Reviewing a minibinder against a ClbS/DfsB family four-helix bundle protein

This site on a ClbS/DfsB family four-helix bundle protein mixes aromatic and aliphatic surface with amides and charges of both signs. A binder has to cover the greasy parts while finding partners for the polar groups it takes out of water.

Target sequence: MSSIPQNKDELINAITFVSGRLLDDYRSIPDELSRTIAIEGNVKGTAISVCDTLAYLIGWGKLVLKWYSLQSQGQSVDFPETGYKWNQLGLLAQSFQKDYQNWDYPSLQSEFTTTTQDILLLVVSLDNHALYGVCWYEKWTLGRMIQFNTSSPMKNVRTKVRRFKKINGIR

Starting 78-residue minibinder: MSVKSLLNQFYYIYWFFQEAYNDDDDDDDDDARKAFEDIEDAMDSLEDKLESGGDELTDSDYEKYMKVLDRAEKVLDS

All structures and outcomes here are computed rather than measured, from predicted complexes assessed at their interface.

Initially, the binder's first helix lays Y11, Y12, W15 and F16 across a surface that includes target Y56, W60, W86, W140 and F148. Its third helix brings acidic side chains to target K139 and R144. Each variant alters the running best, beginning with this design.

N22W enlarges a binder loop asparagine that only grazes target E40. Computed binding goes down, and the starting design stays. The tryptophan rests against target E40 and hydrogen-bonds to it, so the contacts alone do not explain the loss.

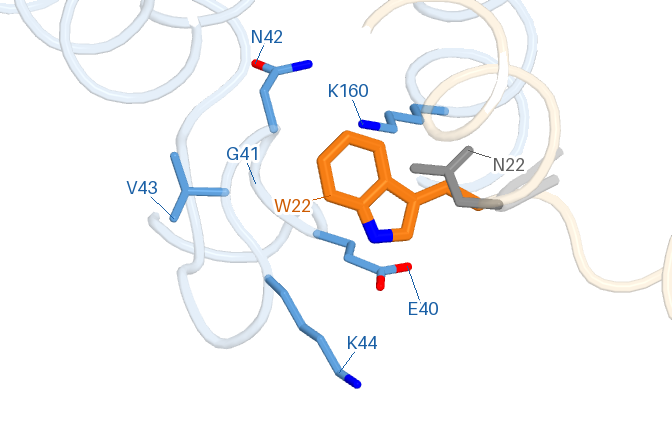
N22W near target E40, G41 and N42, with the old side chain gray, the new one orange and target residues blue. Here and below, any dashes link polar atoms that lie close in one sampled model; some don't hold up in repeat predictions, and the text doesn't count them.

F16N puts a small amide in place of a first-helix ring lying against target W60 and F148. The variant is predicted to bind better and becomes the running best. The asparagine keeps only the contact with target F148, while binder Y12 gains target L89 and binder W15 loses its hydrogen bond to target Y56. Less bulk may let the helix settle more favorably.

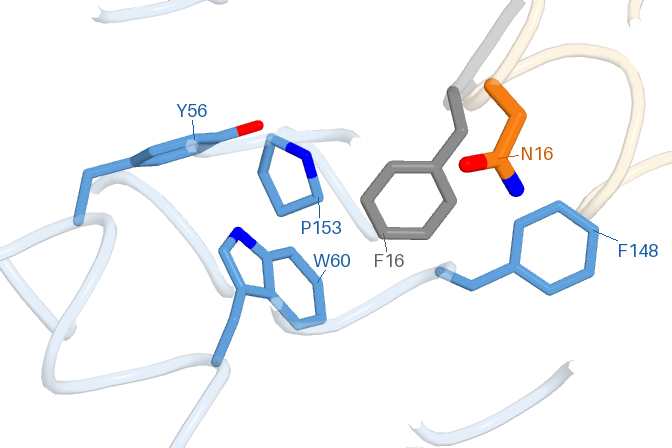
F16N with target Y56, W60, F148 and P153.

S5K replaces a first-helix serine that hydrogen-bonds to target E138. Computed binding is about unchanged, so the serine stays. The lysine lies against that glutamate without forming a salt bridge, and its opposite charge may merely make up for the lost hydrogen bond.

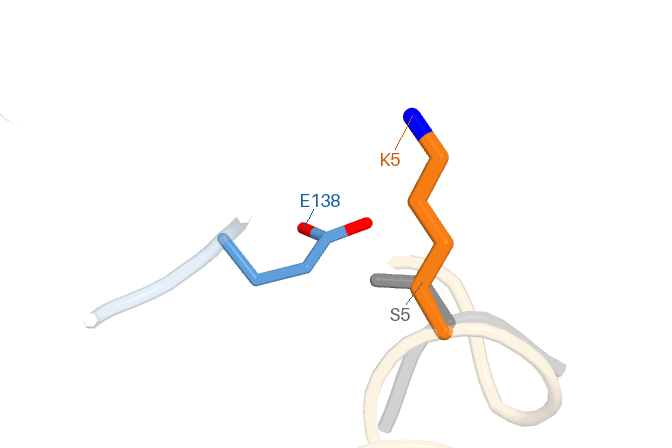
S5K beside target E138.

E19Y swaps a first-helix glutamate that hydrogen-bonds to target N42 and Y56 and, through its backbone, to target N156. This is expected to reduce affinity greatly and is not kept. The tyrosine presses against target Y56, P153 and N156 and preserves the hydrogen bonds except that to target N42. The ring is probably too bulky for this polar spot.

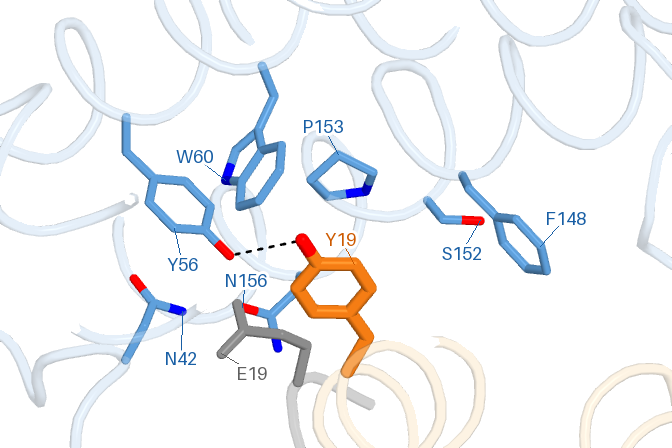
E19Y among target N42, Y56, P153 and N156.

S5D returns to the binder serine bonded to target E138. The variant is predicted to bind worse and is set aside. The hydrogen bond disappears and the aspartate sits close to the target's carboxylate. Since lysine gives up the same bond harmlessly, charge repulsion is the likely cause.

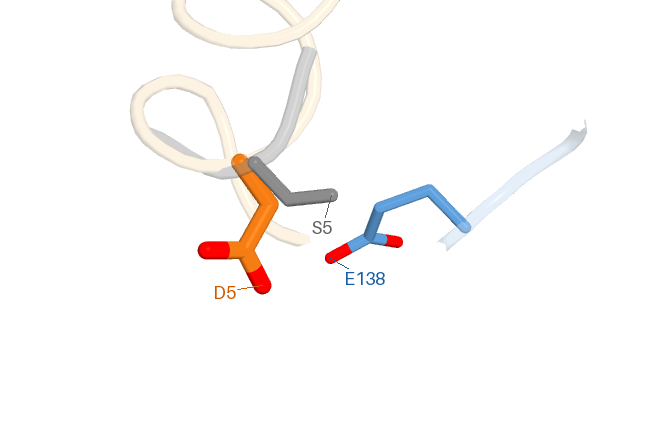
S5D beside target E138.

D70R reverses the charge of a third-helix aspartate that forms a salt bridge with target K139. Computed binding goes down, and the aspartate remains. The arginine finds no lasting partner on the target, so the cost probably comes from losing the ion pair.

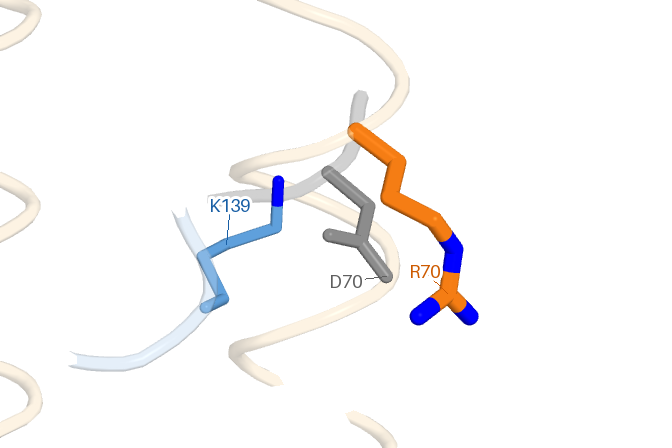
D70R with target K139.

Y12F removes the hydroxyl from a first-helix tyrosine that nestles among target W86, L89, W140, M145 and F148 and hydrogen-bonds to target N149. Predicted affinity holds about level, and the tyrosine is retained. Phenylalanine loses target L89 and N149 but keeps the other neighbors, while binder W15 regains its bond to target Y56. Nonpolar packing seems to matter more here than the hydroxyl.

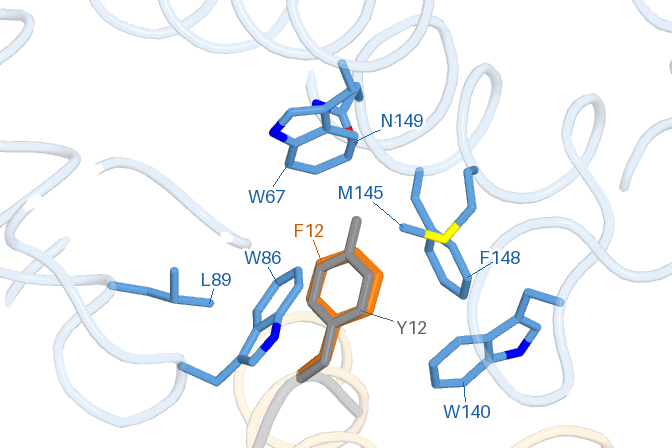
Y12F among target W86, L89, W140, M145, F148 and N149.

E19Q neutralizes the binder glutamate whose side chain bonds to target N42 and Y56, with little change in shape. Computed binding goes up, making F16N/E19Q the running best. Glutamine keeps those bonds, adds another to the backbone of target N42 and packs against that residue, though the backbone bond to target N156 is lost. An amide can donate hydrogen bonds as well as accept them and is easier to bury than a charge, which plausibly explains the gain.

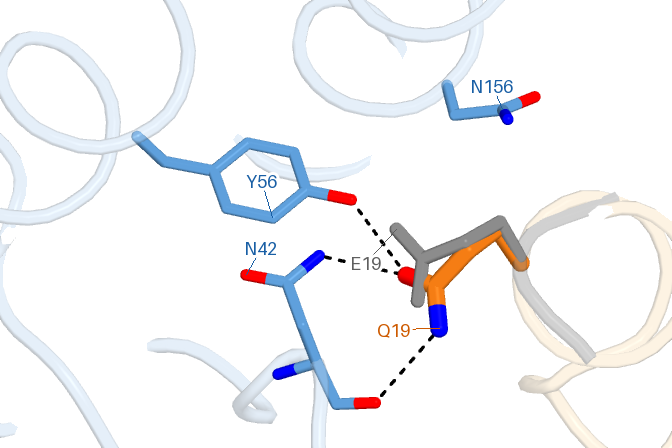
E19Q with target N42, Y56 and N156.

R33K changes a second-helix arginine that has no persistent contact with the target. The variant is predicted to bind about as well and is not adopted. Lysine makes no lasting contact either, as fits a position outside the interface.

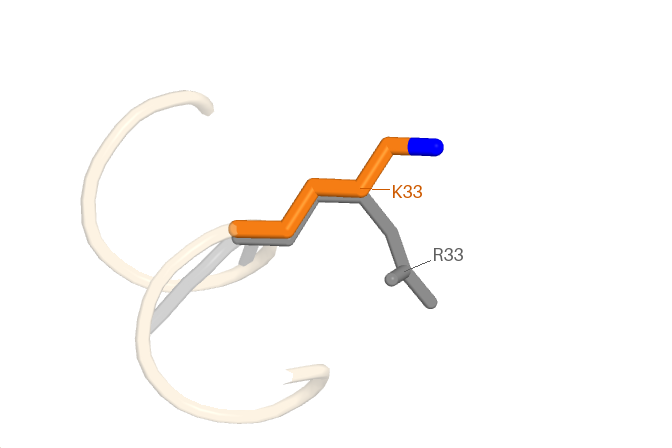
R33K, with no target residue close enough to be drawn.

Q9M replaces a first-helix glutamine that lies against target E138 and W140 and hydrogen-bonds to the backbone of target K139. Computed binding hardly moves, so the glutamine stays. Methionine touches all of these residues without the hydrogen bond, and binder N22 and D23 pick up contacts with target E40. The gains may offset the missing bond.

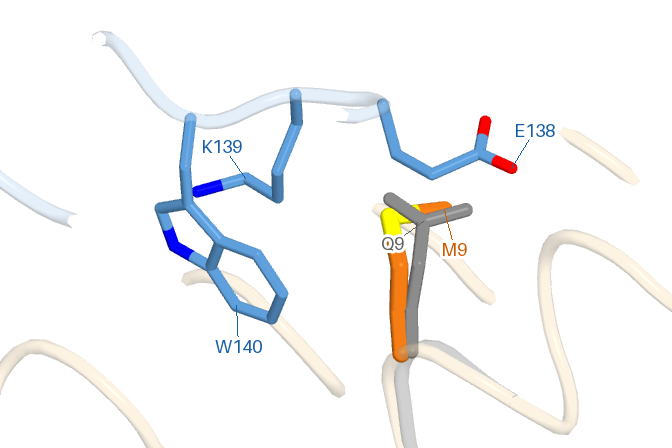
Q9M with target E138, K139 and W140.

Y12M substitutes a flexible nonpolar chain for the binder tyrosine that sits in the target's hydrophobic cluster and bonds to target N149. Expected affinity is much the same, and the running best stands. Like phenylalanine, methionine reaches target W86, W140, M145 and F148, suggesting that the position does not require an aromatic ring.

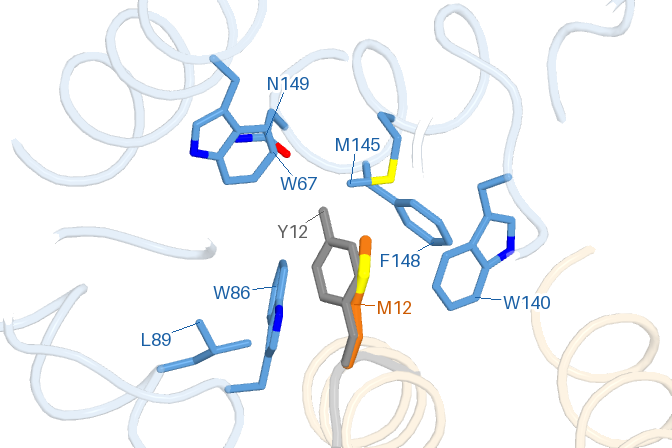
Y12M among target W86, W140, M145 and F148.

E73M removes a third-helix carboxylate that forms salt bridges with target K139 and R144 and a hydrogen bond with target W140. The swap is expected to reduce affinity and is dropped. Methionine leans on target R144 and F148 with none of those polar links, and binder L69 and D70 also lose hold of target K139. The glutamate appears to organize this patch in a way that nonpolar contact does not replace.

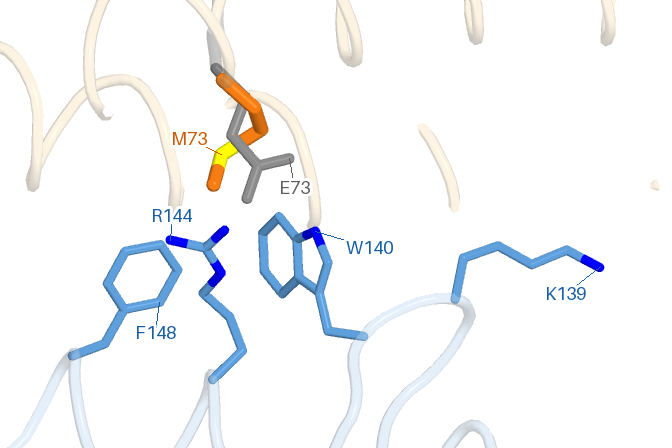
E73M with target K139, W140, R144 and F148.

Y12E places an acid where the binder tyrosine contacts target W86, L89, W140, M145 and F148. Computed binding goes down sharply, and the tyrosine stays. The variant cannot be placed reliably on the target, so its contacts are unknown. Given that phenylalanine and methionine are tolerated, the likely problem is burying a charge among nonpolar side chains.

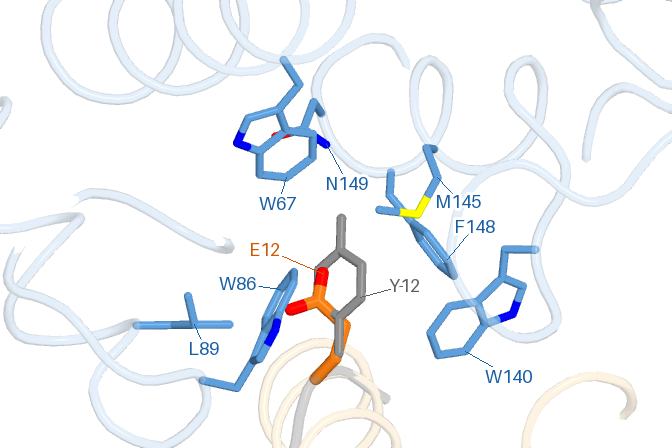
Y12E laid onto the earlier design's pose, with target W86, W140, M145 and F148.

N22G strips the side chain from the binder loop asparagine, which in the running best hydrogen-bonds to the backbone of target G41. Predicted binding is essentially unchanged, and the swap is not carried forward. Glycine has no stable target contact, suggesting that this bond contributes little.

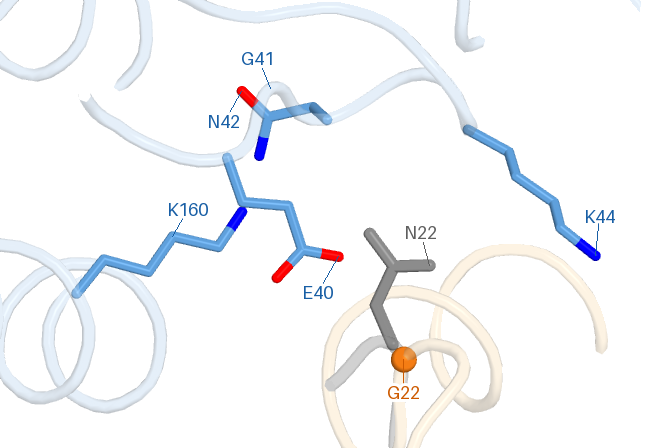
N22G near target E40, G41 and N42.

A20P changes a first-helix alanine that just brushes target N156. The variant is predicted to bind far worse, so the alanine remains. Proline touches that residue just as lightly, but binder Q19 loses its bond to target Y56 and binder Y12 loses target L89. Proline lacks the backbone NH used in helical hydrogen bonding and probably distorts the helix that positions these residues.

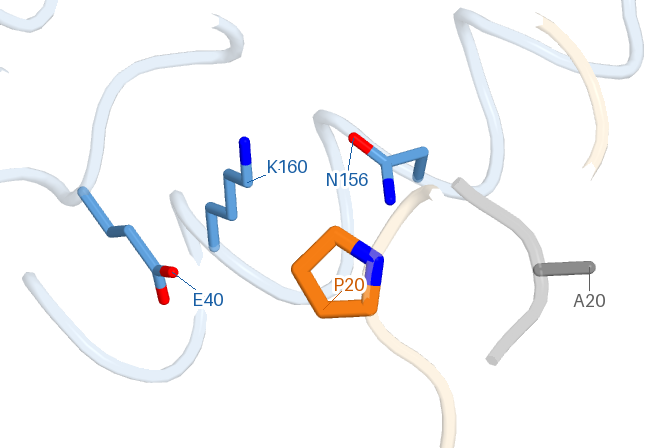
A20P with target E40, N156 and K160, the old binder laid onto the new pose.

The best design overall is F16N/E19Q, which has a confidently modelled interface and is predicted to bind far better than the start.

Final sequence: MSVKSLLNQFYYIYWNFQQAYNDDDDDDDDDARKAFEDIEDAMDSLEDKLESGGDELTDSDYEKYMKVLDRAEKVLDS

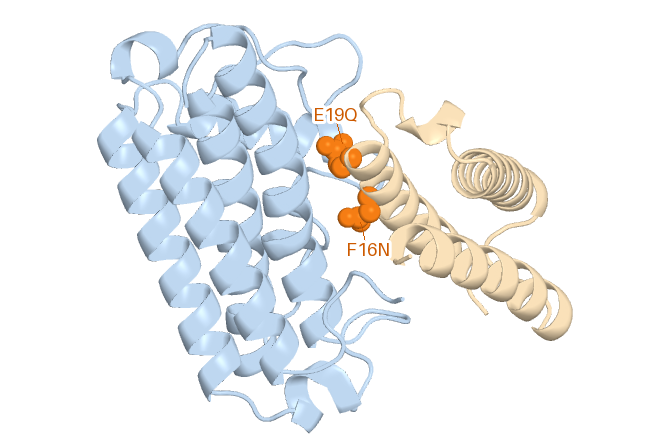
The whole final complex, with the target pale blue, the binder pale orange and the F16N/E19Q side chains as orange spheres.

The predictions favor an intact first helix with a large hydrophobic side chain at binder position 12, where tyrosine, phenylalanine and methionine all suit target W86, W140, M145 and F148. Binder W15 also packs broadly, and binder N8 and Y11 cover target W86, though these positions are untested. Farther along the binder, neutral amides are preferred: asparagine over phenylalanine at 16, and glutamine over glutamate or tyrosine at 19, facing target N42 and Y56.

On the third helix, the predictions favor acids at binder 70, for target K139, and 73, for target K139 and R144. The untested binder D77 also pairs with that arginine. The binder tolerates S5K, Q9M, N22G and R33K without predicted gain. The changes to avoid, by these predictions, are an acid at binder 5 or 12, a bulky aromatic at 19 or 22, proline at 20, and loss of the carboxylate at 70 or 73.